Mutating a minibinder against a Glycomyces putative pterin-4-alpha-carbinolamine dehydratase

A glutamine stands out among leucines and alanines near the start of the helix that forms most of this site. The target is a putative pterin-4-alpha-carbinolamine dehydratase from Glycomyces, and a 63-residue minibinder faces it with two helices. All structures and binding effects here are model predictions, and experiments might show otherwise.

Target sequence: MSDQPLTEAEIELALSELPGWSHVDDRLERTWSFGGHLQALAAATAIGLLNEQRNHHSDLAVNYDKLTVATTTHSAGHKVSAKDIDLATAVSLLLD

Starting binder: SLAQLYKLLGGLREFARWAARKVRESRAAGDSESTERYEEYYRAALQAIELVKLAIEEEKRRQ

The predicted pose of the binder on its target:
Amino acid sequence: MSDQPLTEAEIELALSELPGWSHVDDRLERTWSFGGHLQALAAATAIGLLNEQRNHHSDLAVNYDKLTVATTTHSAGHKVSAKDIDLATAVSLLLD
Amino acid sequence: SLAQLYKLLGGLREFARWAARKVRESRAAGDSESTERYEEYYRAALQAIELVKLAIEEEKRRQ
């Protein structure tokens, strides 16, 4: 079931196909750099809105020209689930 | 990069079309709560599109 937490082995396997993403503090996270603050803000806004279709949200942090995306599944006890892997994949397709 | 921004712009345009379709569907079903939510999504998408367009123009100036 997509809301069930993944094992460490399952997360490691998924991350092998998600370059740039890390499993930290029971979250998947990755940071992208942009040309400046406006571009980072635009990316954060777009990603946040696009994730509404997934009915699964992430934490978004903008630090000047950088956007950090972090995701975890609250219904899985604040652990990484398949929903987080799917979100990370979708964000990577847009930003890579 | 411009490639990233253009991909985001395309995704937002698809999202706007999706939201517009959901407005029509929920309105036809008499679901006023969902209709209002999808209308908000549509308006938000249009605003995000304008922001990304500004970011694209700024990125062009930097390159």
């Amino acid at each position: 079931m997509s809301d069930q937490p993944l094992t460490e082995a399952e997360i490691e396997l998924a991350l092998s196909e998600l370059p740039g993403w890390s499993h930290v503090d029971d979250r998947l996270e990755r940071t992208w750099s942009f040309g400046g603050h406006l571009q980072a803000l635009a990316a954060a806004t777009a990603i946040g809105l696009l994730n509404e279709q997934r009915n699964h949200h992430s934490d978004l942090a903008v630090n000047y020209d950088k956007l950090t995306v972090a995701t975890t599944t609250h219904s899985a006890g604040h652990k990484v689930s398949a929903k987080d892997i799917d979100l990370a994949t979708a964000v990577s397709l847009l930003l890579d | 990069s411009l490639a990233q921004l253009y991909k985001l712009l395309g995704g937002l345009r698809e999202f706007a079309r999706w939201a517009a379709r959901k407005v029509r569907e929920s309105r036809a079903a008499g679901d006023s709560e969902s209709t209002e939510r999808y209308e908000e999504y549509y308006r938000a998408a249009l605003q995000a599109i304008e922001l990304v367009k500004l970011a694209i123009e700024e990125e062009k100036r930097r390159q």

Mutated positions belong to the binder. Each variant is compared with the parent sequence, the best design so far.

Variant 1. With F to M at position 15 and E to D at position 58, the binder is predicted to match the parent sequence. On helix 1, M15 covers target L49, L50 and Q53 as the ring did. On helix 2, D58 gains packing against target L38 and a hydrogen bond to Q39, but binder Y41 loses its bond to target E52. Gains and losses may cancel, and neither mutation is kept.

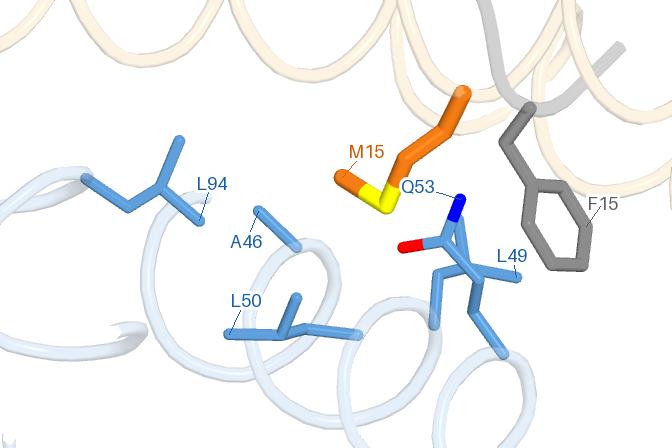
F to M at position 15, old side chain gray and new orange, with target L49, L50 and Q53 in blue. Throughout, dashed lines are the polar contacts of just the one model drawn; the description keeps to bonds found in a majority of the models.

Variant 2. V to L at position 52 and A to I at position 55 are together predicted to be strongly affinity-reducing. In the parent sequence, these helix 2 residues face the target, V52 skimming A42 and A46, and A55 fitting against L38 and Q39. No reliable bound arrangement emerges, perhaps because the larger side chains lack room.

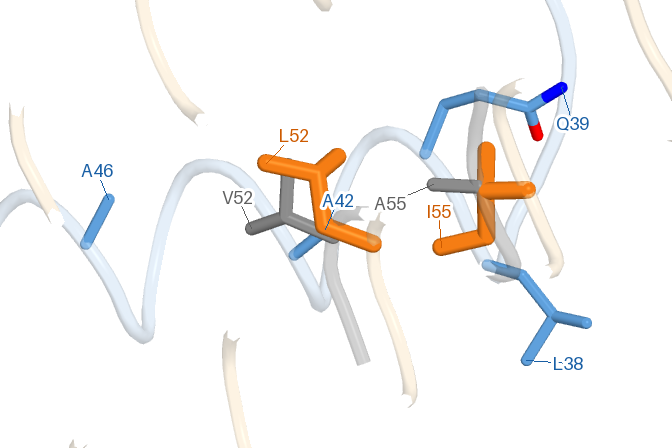
V to L at position 52 and A to I at position 55, with target L38, Q39, A42 and A46.

Variant 3. Once L to E at position 12 and L to Q at position 54 are made, the binder is expected to grip more loosely. Binder L12 had rested on target A46 and L50, while L54 only grazed target L38. The new placement is uncertain, but burying a charge in that nonpolar patch is a plausible cost.

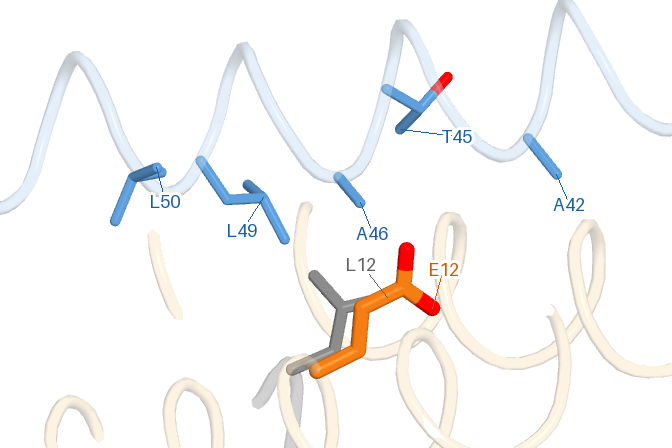
L to E at position 12, with target A46, L49 and L50.

Variant 4. For L to W at position 12 and F to L at position 15, the computed change in binding is a large decrease. The original pair covers target A46, L49, L50 and Q53, and the variant cannot be placed with confidence. Tryptophan may crowd this surface, or leucine may cover it less well.

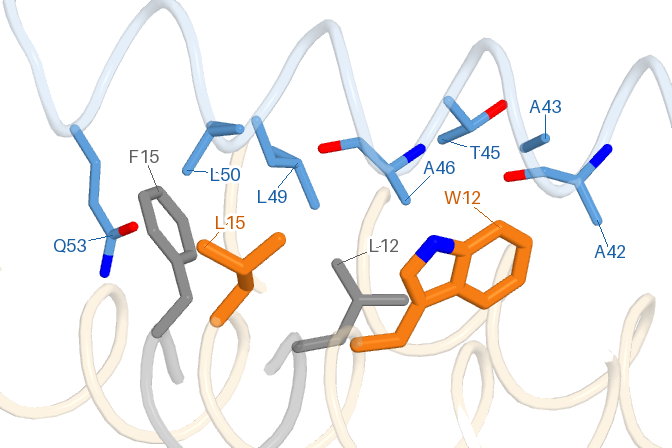
L to W at position 12 and F to L at position 15, with target A46, L49, L50 and Q53.

Variant 5. W to S at position 18 with A to I at position 44 seems unfavorable to predicted binding. Binder W18 had leaned on target Q53, and A44 on target L49. Without a dependable model of the new complex, both the missing ring and the added bulk remain possible causes.

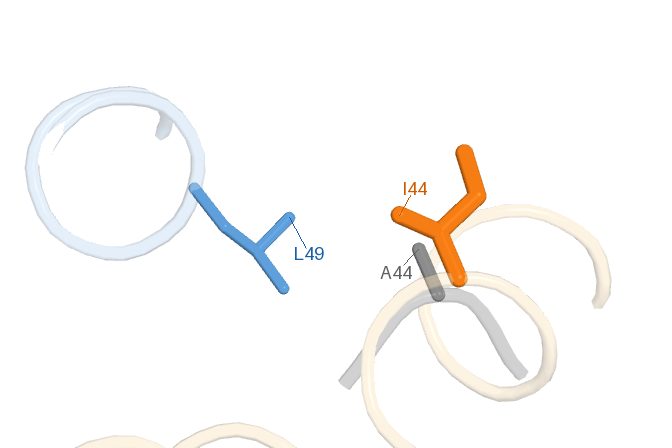
A to I at position 44, with target L49.

Variant 6. What G to F at position 11 and V to A at position 23 produce is tighter predicted binding. Glycine scarcely reached target L50, whereas F11 extends from helix 1 onto target L49, L50 and L94. Position 23 makes no lasting contact either way, so filling this leucine patch is the likelier cause. Both mutations carry forward.

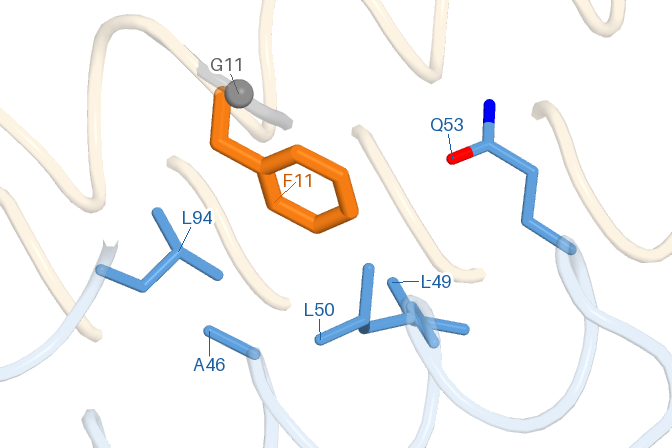
G to F at position 11, with target L49, L50 and L94.

Variant 7. With Y to R at position 41 and A to I at position 45, the binder is predicted to underperform the parent sequence. R41 replaces tyrosine's hydrogen bond and packing at target E52 with a salt bridge, and I45 reaches target L49. An exposed charge pair may not repay the lost packing, which includes binder W18 on target Q53.

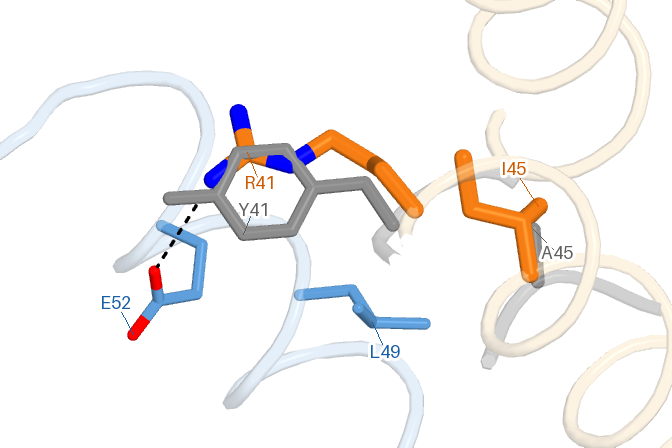
Y to R at position 41 and A to I at position 45, with target L49 and E52.

Variant 8. K to T at position 7 with W to Q at position 18 is computed to be affinity-reducing. Threonine still touches target L94 but lacks lysine's hydrogen bonds to the backbone of target L93 and D96, and Q18 hardly meets target Q53. Either loss along helix 1 could matter.

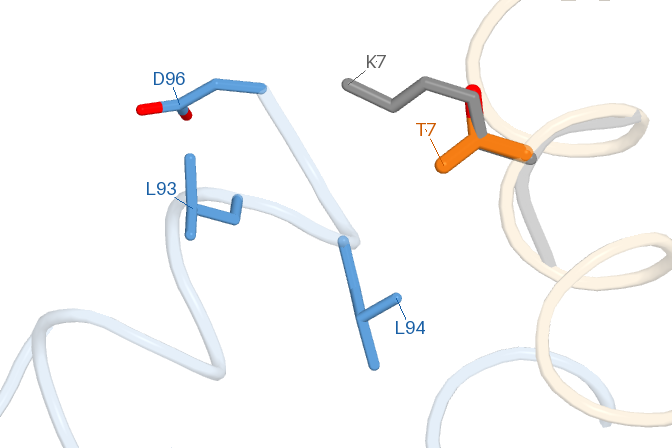
K to T at position 7, with target L93, L94 and D96.

Variant 9. Once L to I at position 8 and V to A at position 52 are made, the binder is expected to grip far more tightly. Position 8 shifts from target A43, A46 and L94 to A43 and L95, while position 52 still only brushes target A42. The contacts do not explain so large a gain, though the helices may seat more comfortably. Both mutations join the parent sequence.

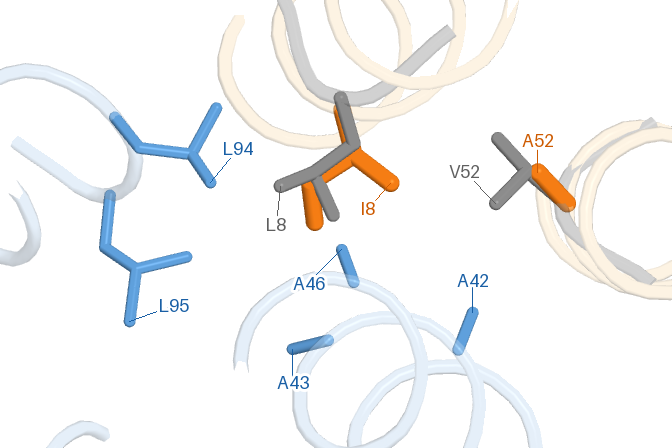
L to I at position 8 and V to A at position 52, with target A42, A43, A46, L94 and L95.

Variant 10. For W to H at position 18 and E to T at position 58, predicted binding decreases. H18 loses tryptophan's contact with target Q53, and T58 loses the hydrogen bond that E58 now makes to target Q39. Both replacements may be too short.

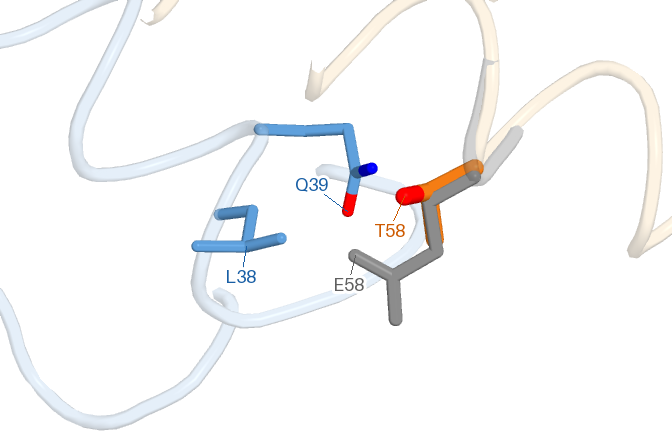
E to T at position 58, with target L38 and Q39.

Variant 11. A to G at position 45 with E to D at position 58 seems favorable to modelled binding. D58 keeps the bond to target Q39 and adds packing on L38, while position 45 stays marginal to target L49. The contacts point to aspartate, although it brought no net gain alongside M15 in variant 1. Both mutations are kept.

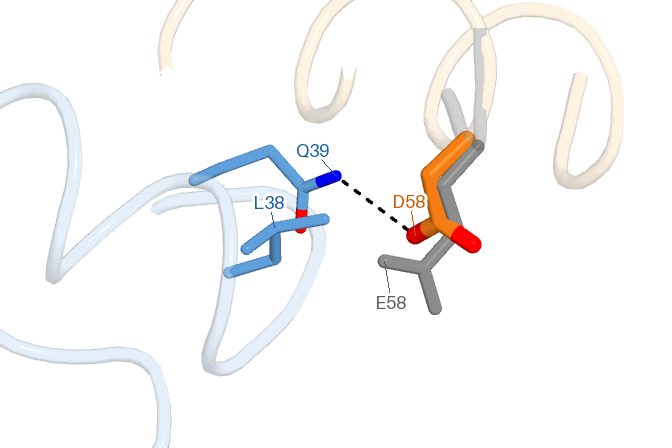
E to D at position 58, with target L38 and Q39.

Variant 12. What F to S at position 11 and Y to F at position 41 produce is much weaker predicted binding. F11 had spanned target A46, L49, L50 and L94, but serine merely grazes L94. F41, lacking a hydroxyl, loses the hydrogen bond and most contact with target E52. Both losses probably contribute.

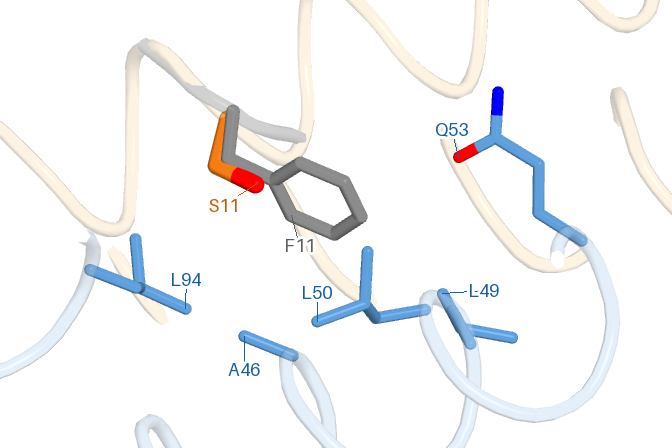
F to S at position 11, with target A46, L49, L50 and L94.

Variant 13. With L to R at position 5 and F to I at position 11, predicted binding falls far below that of the parent sequence. Binder L5 had packed against target Q39, and no trustworthy complex shows what replaces this. Branched isoleucine may fail to span the leucine patch, though arginine could also interfere.

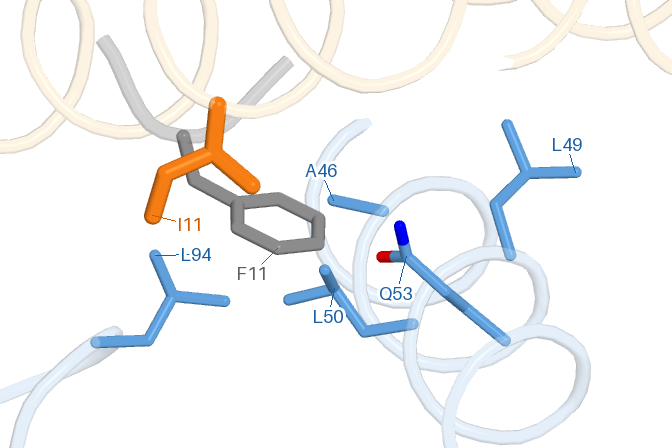
F to I at position 11, with target A46, L49, L50 and L94.

Variant 14. L to V at position 12 with L to P at position 51 is predicted to be affinity-reducing. V12 largely withdraws from target A46, and P51 leaves target L38 and only skims A42. Proline may also distort helix 2, since it cannot donate a backbone hydrogen bond.

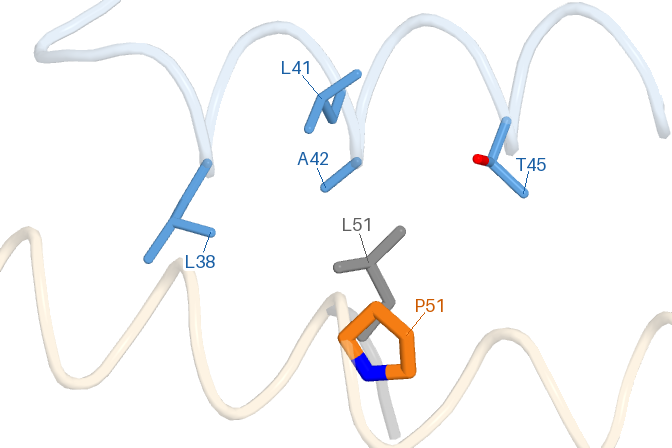
L to P at position 51, with target L38 and A42.

Variant 15. Once L to F at position 54 and E to S at position 59 are made, a looser grip is expected. F54 gains packing on target L38, position 59 remains peripheral, and binder R62 stops packing against target G35. Disturbing this end of helix 2 may outweigh the new contact.

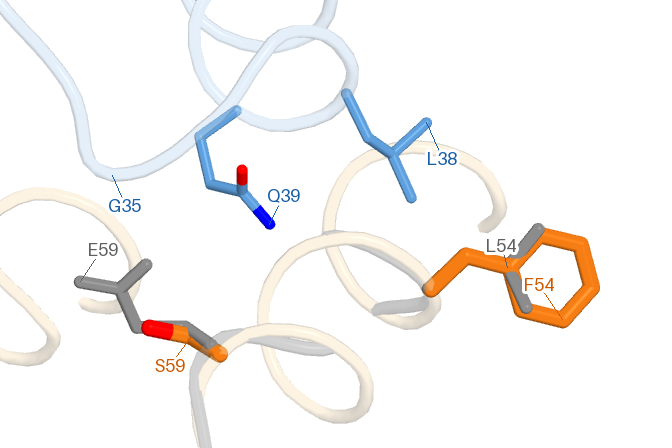
L to F at position 54 and E to S at position 59, with target G35, L38 and Q39.

Variant 16. For L to R at position 51 and D to S at position 58, computed binding decreases. R51 gives up leucine's hold on target L38 and A42, a surface probably ill suited to charge. S58 retains the bond to target Q39 but no longer packs against L38.

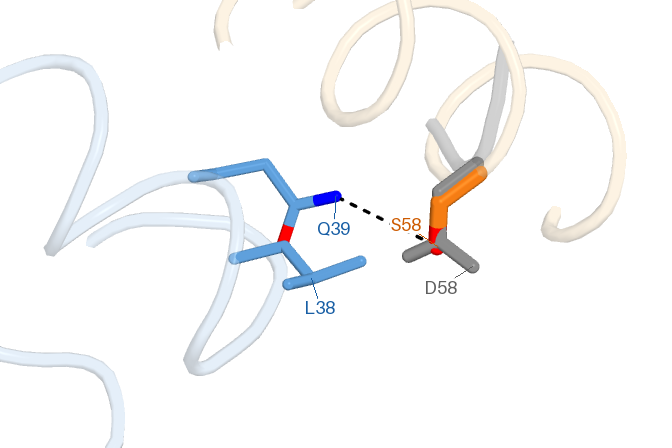
D to S at position 58, with target L38 and Q39.

Variant 17. F to L at position 15 with D to E at position 58 seems highly unfavorable to predicted binding. L15 still meets target L49 and Q53, and E58 still meets target L38 and Q39, though binder F11 loses target L49. These small shifts leave the size of the drop unexplained.

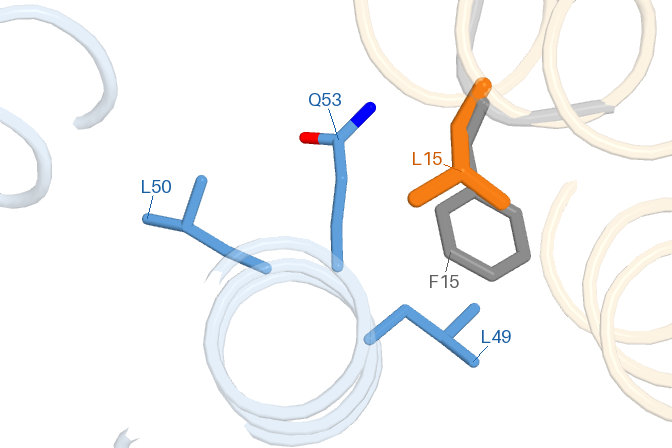
F to L at position 15, with target L49, L50 and Q53.

The best design overall is variant 11: SLAQLYKILGFLREFARWAARKARESRAAGDSESTERYEEYYRAGLQAIELAKLAIEDEKRRQ

It carries I8, F11, A23, G45, A52 and D58, has a confidently modelled interface, and is predicted to bind far better than the starting binder.

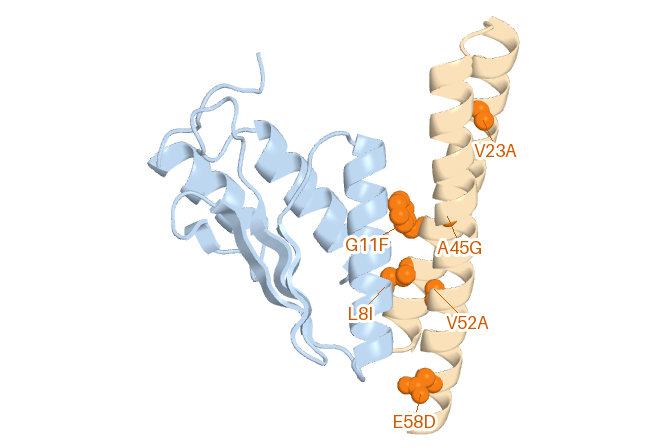
The final complex, target pale blue and binder pale orange, with side chains that differ from the start as orange spheres.

The predictions favor a closely fitted nonpolar core, although paired mutations make each position's role an inference. On helix 1, that means I8 against target A43, L94 and L95, phenylalanine at 11 across the leucine patch, L12 on target A46, and the rings of F15 and W18 toward target Q53. On helix 2, it means L51 on target L38 and A42, with small residues at 52 and 55.

Around this core, they favor hydrogen bonds from binder K7 to the target's C-terminal backbone, Y41 to target E52, D58 to target Q39 and R62 to the backbone of target G35. They argue against charge at 12 or 51, proline at 51, added bulk at 52 and 55, and exchanging the rings at 11, 15 and 18 for short side chains.